The target is a peptidase inhibitor of family I36 from Streptomyces sp. CB02923, or possibly one domain of it.

Target sequence: MGAGPALAAPGAYVTVGYGINACESGKLCLYKDVNHNSRATHAVMLTNRNVNSLSNYEFDNKASSYVNRSGRVVTLYKGQLHKGAEMTLDPGNRARVFPTGWDDTITSIKFH

Starting minibinder sequence: MLKSVIEKLEKIFEAKNKSKEEIKEELKKVFEKEKVSVEINIKQPDGPESRFLARPENIEKAVEELVEVKEKRKKGKKPESFSVKVSK

Co-folded model of the target and the binder:
């Protein structure tokens, strides 16, 4: 670290980590593994803006748990461009697993 | 571009039969080759959050911190939360 300044935080990006606090405040976070990657250090997708295709982040069809710290209602879609089956997350909603049929299916994200 | 760094980090962190020295060298190789800045965030169960930032020209301490996180996990003493963000 030394005296270095804080890195700029983009609106959407991928990290590697685990735990609830790997989700930056203000973000919707998708974790590659169940239980917020608690048993394996894996990718975490974070965003505060719409994502037309998670494939741009190599994260399409990867999410197995989530944390919505964005303060907004978020819709997750099985299709690209906010199409196909959808599920809605209220602010603060979190889950250690997705509902049946939703694990590894999320492809786009829309904020409300 | 950064996708290969993420995939390499996942593989390094989940490696089971590598020494501390091997992990350190693999992390250095990834960060130096890609010339990335690294931000590490750690939350201990009963302690404060800590943040550590390193630019490409000075990544050795960041590598040491990541090795320690992996070692603590092997010993069952992992932080409550951990993340590493890379950027150019």

All structures and outcomes below are computed predictions that no experiment has verified.

The first design was E39A/S83N. Binder E39, on the first strand, lay against target L7, and binder S83, on the third, against target A22. According to the structural model, the pair greatly decreased binding. No reliable binding mode emerged, so neither substitution could be singled out, and the starting sequence remained the current lead.

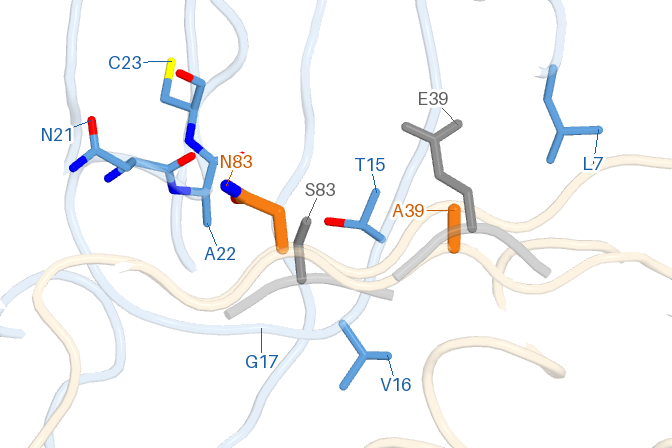
E39A/S83N overlaid on the earlier pose near target L7, N21 and A22, with old side chains gray, new ones orange and target residues blue. In every panel, a dashed line is a polar contact in that particular model; only those that persist from model to model count as bonds in the text.

In E80L/K85N, both substitutions fell on the third strand. E80 grazed target Y18, G19 and N21, while K85 hydrogen-bonded to the backbone of target A8 and rested on P10, Y13 and T15. Predicted affinity fell steeply, and the model could not place the binder with confidence. Asparagine may have been too short to cover that patch, though E80L could also have been responsible.

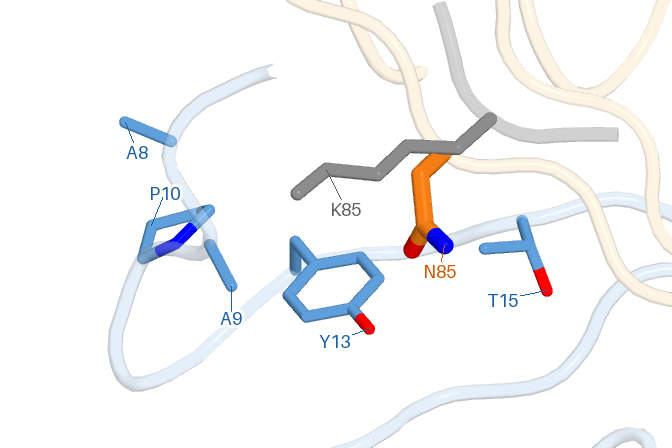
K85N overlaid on the earlier pose near target A8, P10, Y13 and T15.

Next came E14K, in the first helix, where the glutamate packed against target A40 and T41 and hydrogen-bonded to both the backbone and side chain of T41. The prediction was much weaker binding. Lysine only brushed target T41 and H42, and hydrogen bonds from binder E10 and K85 also disappeared. A carboxylate accepts hydrogen bonds whereas lysine's ammonium group only donates them, which probably explained the loss.

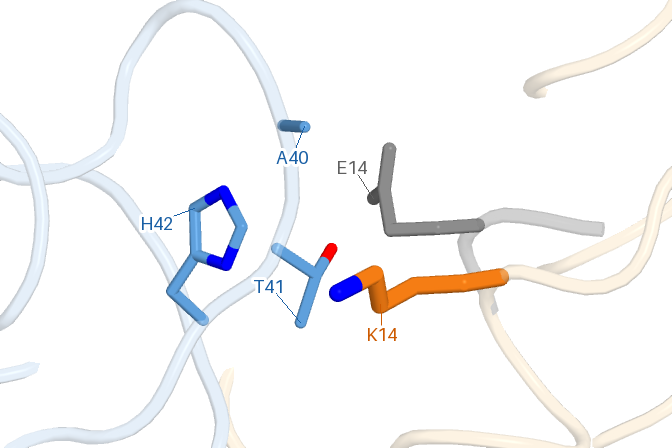
E14K beside target A40, T41 and H42.

R73K altered a third-helix arginine that touched target A40 and hydrogen-bonded to T41 and the R39 backbone. In the model, it increased binding, and this design became the current lead. Lysine made only glancing contact with those residues, and the salt bridge from binder K3 to target E58 was lost, so the contacts did not account for the gain.

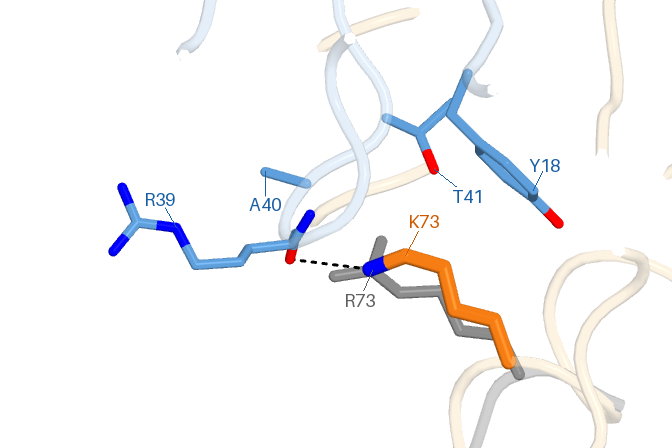
R73K near target Y18, R39, A40 and T41.

E39D/E80P followed. In the current lead, E39 had no persistent target contact, and E80 skimmed target Y18, G19 and N21. Computed affinity dropped sharply, with no dependable pose. Proline lacks a backbone NH and aspartate is a poor strand former, so either might have disturbed the binder's sheet.

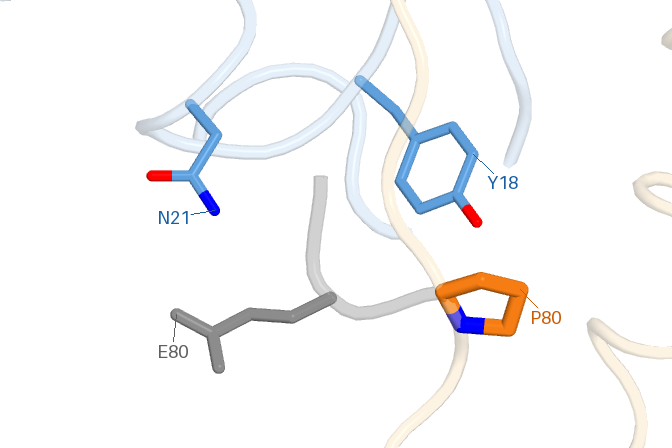
E80P near target Y18 and N21.

K61R changed a third-helix lysine with no lasting target contact. The predicted effect on binding was negligible, and the substitution was not kept. Arginine preserved the charge and likewise stayed clear of the target.

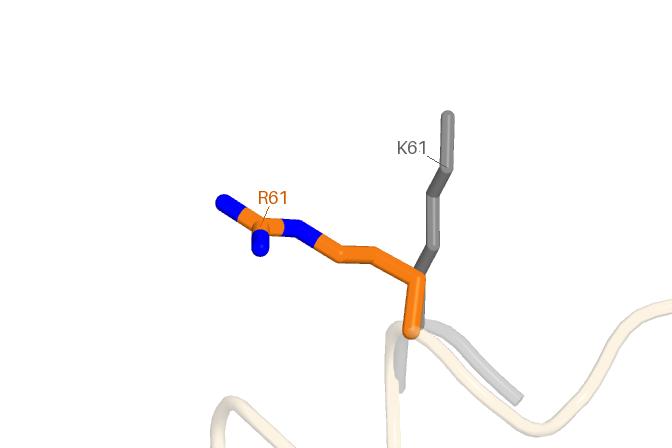
K61R, with no target residue close enough to be drawn.

In K3A/K85R, the first-helix K3 had been lying against target Y57 and E58 and hydrogen-bonding to the N56 backbone, while K85 rested on target P10, Y13 and T15. According to the model, the pair increased binding, and it joined R73K in the current lead. Binder A3 touched only target E58. Binder R85 packed against target A9, Y13 and T15 and hydrogen-bonded to the L7 backbone, although binder S81 lost its bond to target I20. Arginine's broad, flat tip may suit a patch offering both an aromatic ring and backbone carbonyls, but its contribution was not separated from that of K3A.

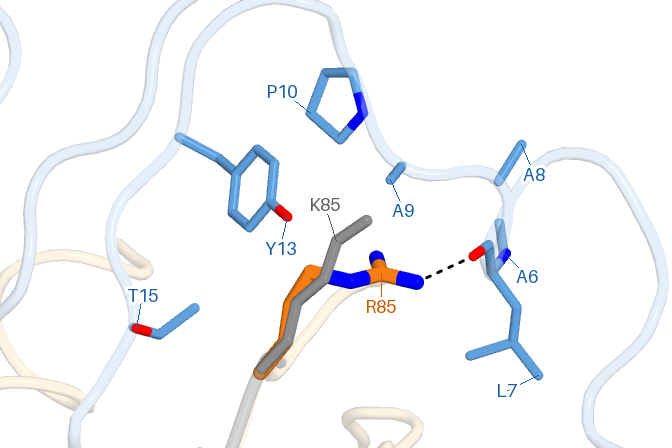
K85R among target L7, A9, Y13 and T15.

L9R/R55E replaced a first-helix leucine that lay against target V16 and a loop arginine with no regular target partner. Affinity was predicted to fall far below that of the current lead, and no convincing complex formed. Putting a charge against valine was a plausible cause, though the charge reversal at 55 could have contributed.

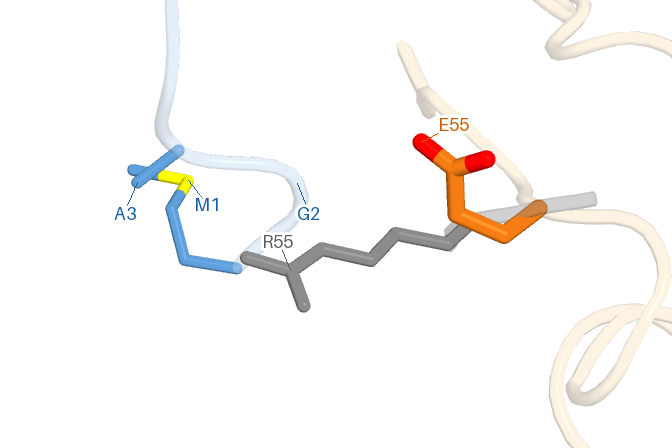
R55E overlaid on the earlier pose near target M1, G2 and A3.

The next design was E10H/K88L. E10, in the first helix, formed a salt bridge with target K32 and hydrogen bonds with H42 and the A43 backbone, whereas the terminal K88 had no stable contact. The prediction was reduced binding. Binder H10 still bonded to target H42 and reached the T41 backbone, and binder S81 regained its bond to target I20, but the links to K32 and A43 were gone. Since L88 remained off the interface, losing the negative charge at 10 was the likelier cause.

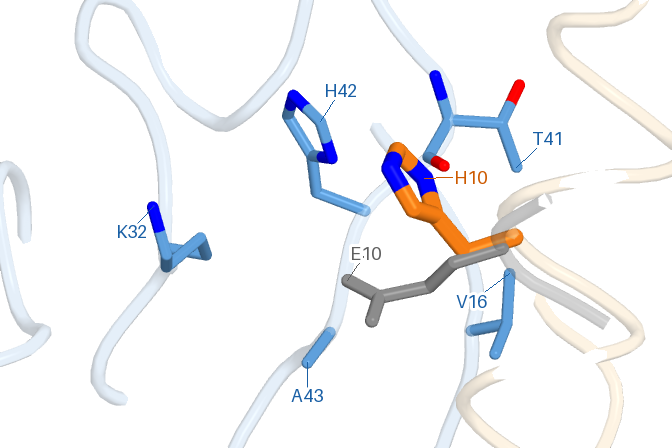
E10H near target K32, T41, H42 and A43.

K43R concerned a first-strand lysine that just reached target N21. The model left binding essentially unaffected, and the current lead stood. Arginine packed more closely against N21, but binder S81 lost its hydrogen bond to that residue's backbone, so the changes may have cancelled.

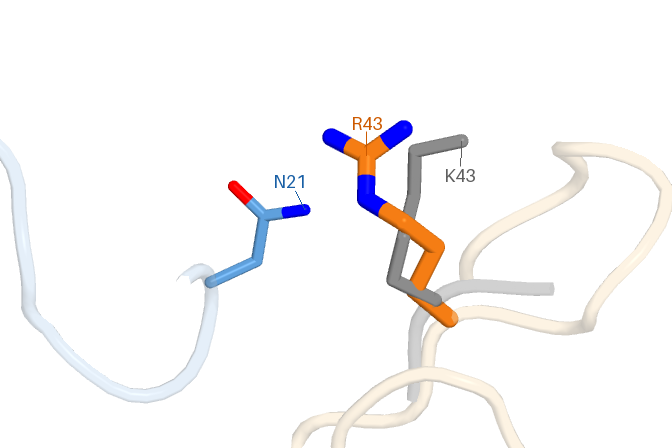
K43R beside target N21.

S37Y put a large ring in place of a first-strand serine that touched target L7. Predicted affinity stayed level, and the serine was retained. Tyrosine lay against target G4 and P5 instead, apparently exchanging one small patch of the N-terminal loop for another.

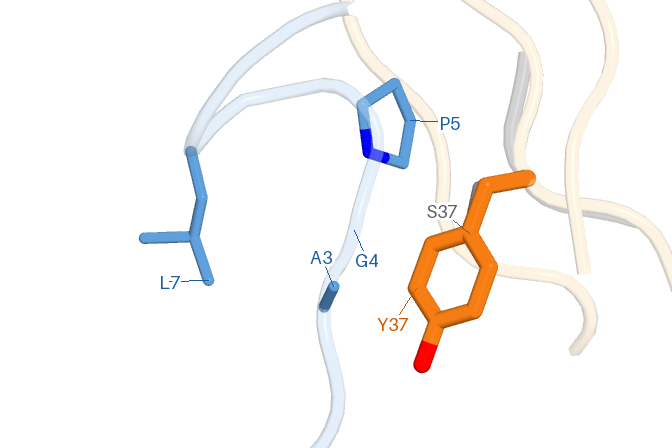
S37Y near target G4, P5 and L7.

In F13V/K88E, the first-helix F13 had packed against target T41, while K88 had no settled partner. The computed result was weaker binding. Valine still touched T41 and E88 stayed away from the target, but binder I6 lost contact with target V16, and binder E10 and K73 lost hydrogen bonds to target A43 and T41, respectively. The phenyl ring's bulk may have helped seat its neighbours, although F13V was not tested alone.

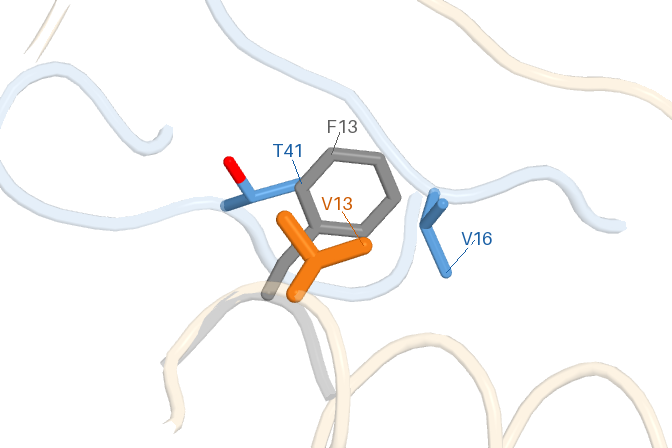
F13V near target V16 and T41.

E14L/V84G changed the glutamate bonded to target T41 and a third-strand valine that paired with target V16 through its backbone and also packed against it. According to the model, binding decreased greatly, leaving no trustworthy pose. Either substitution could have done this: leucine's side chain cannot hydrogen-bond, and glycine removes packing surface and tends to loosen a strand.

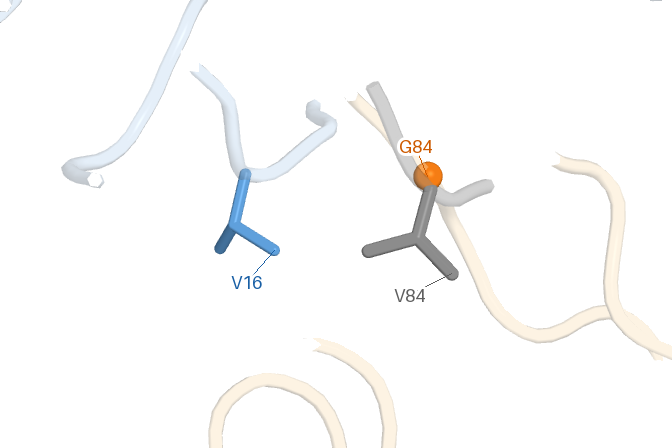
V84G beside target V16.

E14F/S87F placed aromatic rings at the same glutamate and at a third-strand serine that grazed target L7. Expected affinity fell steeply, and the binder found no well-defined position. S87F may have contributed, but phenylalanine, like lysine and leucine, could not accept the hydrogen bonds that target T41 offered to binder position 14.

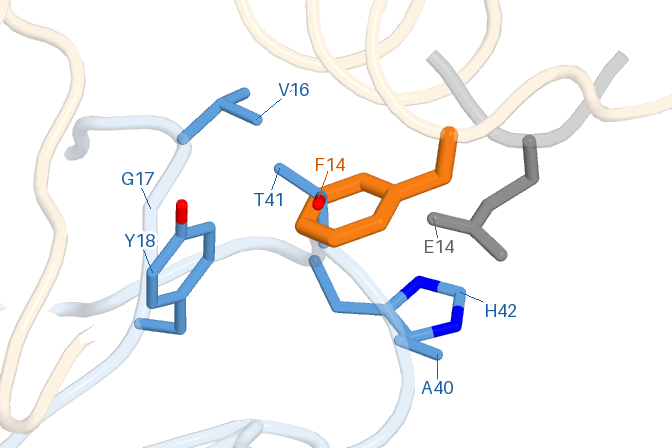
E14F overlaid on the earlier pose near target Y18, A40, T41 and H42.

Then came E7K/R55S. E7, in the first helix, sat near the similarly charged target E58, and R55 made no consistent contact. Binding was predicted to be about the same, so neither substitution was adopted. Binder K7 formed a salt bridge with E58, S55 stayed off the interface, and binder S81 recovered its bond to target I20. Either the new charge pair was worth little or R55S offset it.

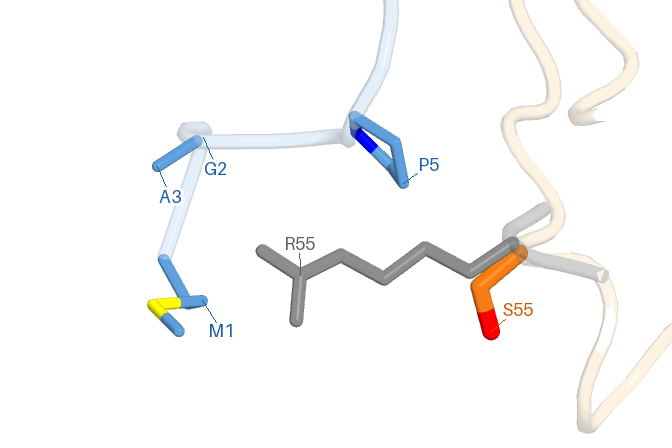
R55S near target M1, G2, A3 and P5.

E7K/K78P combined the same charge reversal opposite target E58 with a change to a loop lysine that rested on target Y18. In the model, the pair increased binding, and both substitutions entered the current lead. Binder K7 again bridged to E58, while binder P78, P79 and K73 all packed against Y18. K73 also traded its hydrogen bond to target T41 for one to the S38 backbone. Proline may have stiffened the loop while presenting a ring to the tyrosine. The contrast with E7K/R55S pointed toward K78P, without isolating it.

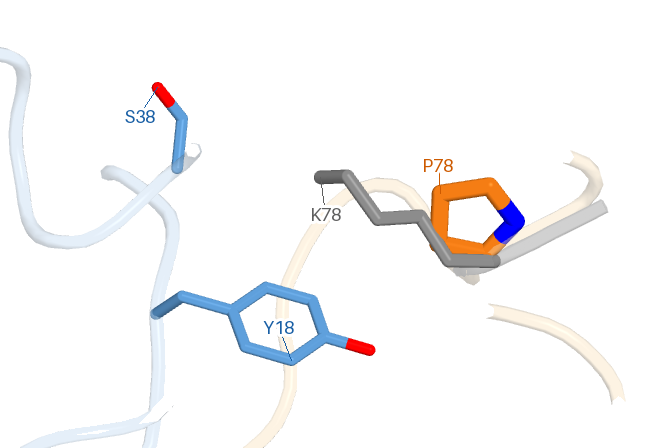
K78P near target Y18 and S38.

In L53V/K61R, the second-strand L53 had covered target A6 and L7, and K61 had lightly touched target M1. Predicted affinity held level, and the current lead was unchanged. Valine reached only L7, and R61 had no sustained contact. Binder E39 gained packing and a hydrogen bond with target L7, and binder E49 bonded to target N21, perhaps compensating for the smaller side chain.

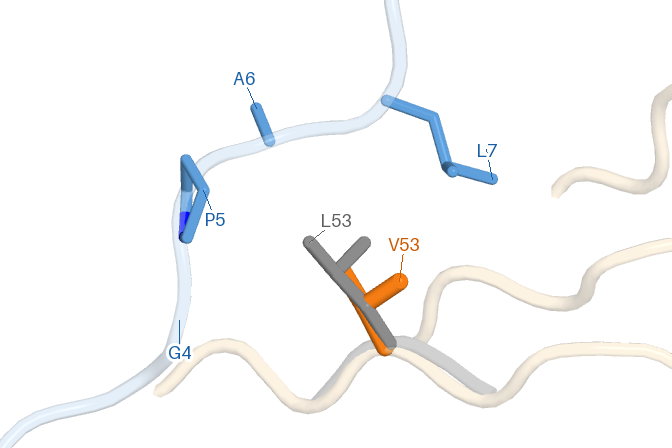
L53V near target A6 and L7.

K24R/K61R exchanged a second-helix lysine away from the interface and the lysine that brushed target M1. The prediction was no appreciable change in binding, and neither was kept. Neither arginine engaged the target, and binder L53 slipped off target A6 without evident cost.

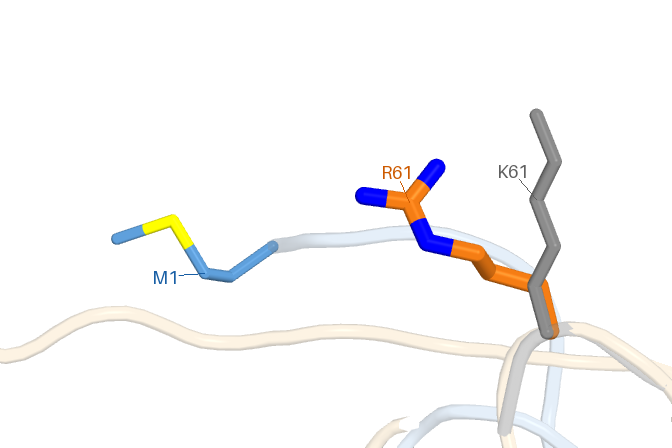
K61R near target M1.

The best design overall was K3A/E7K/R73K/K78P/K85R, which was predicted to bind far better than the starting minibinder, with a confidently modelled interface.

Final sequence: MLASVIKKLEKIFEAKNKSKEEIKEELKKVFEKEKVSVEINIKQPDGPESRFLARPENIEKAVEELVEVKEKKKKGKPPESFSVRVSK

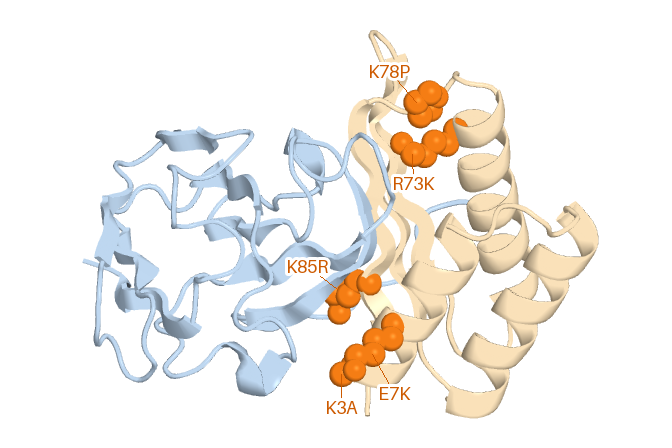
The whole final complex, with the target pale blue, the binder pale orange and side chains that differ from the start shown as orange spheres.

The predictions favored a binder that laid a strand along target V16 to Y18 and a helix beside it. On the strand, binder F82 and V84 supplied backbone pairing and hydrophobic packing, while S81 and S83 met target G19 to A22. On the helix, nonpolar I6 and L9 covered target V16, and bulky F13 met T41. Glutamate was preferred at binder 14, to accept hydrogen bonds from target T41, and at binder 10, to pair with target K32 and H42.

Around that core, the model favored lysine over arginine at binder 73. It also favored two pairs of substitutions: alanine at 3 with arginine at 85, the latter across target Y13 and T15, and lysine at 7 opposite target E58 with proline at 78 against target Y18. The variants tried at binder 24, 37, 43, 53 and 61 made little predicted difference.

The predictions argued most clearly against replacing E14. They also disfavored designs that removed the charge at 10, put a charge at 9, shrank 13, 84 or 85, or altered 39, 80, 83 or 87, though each of those substitutions was tested only alongside another.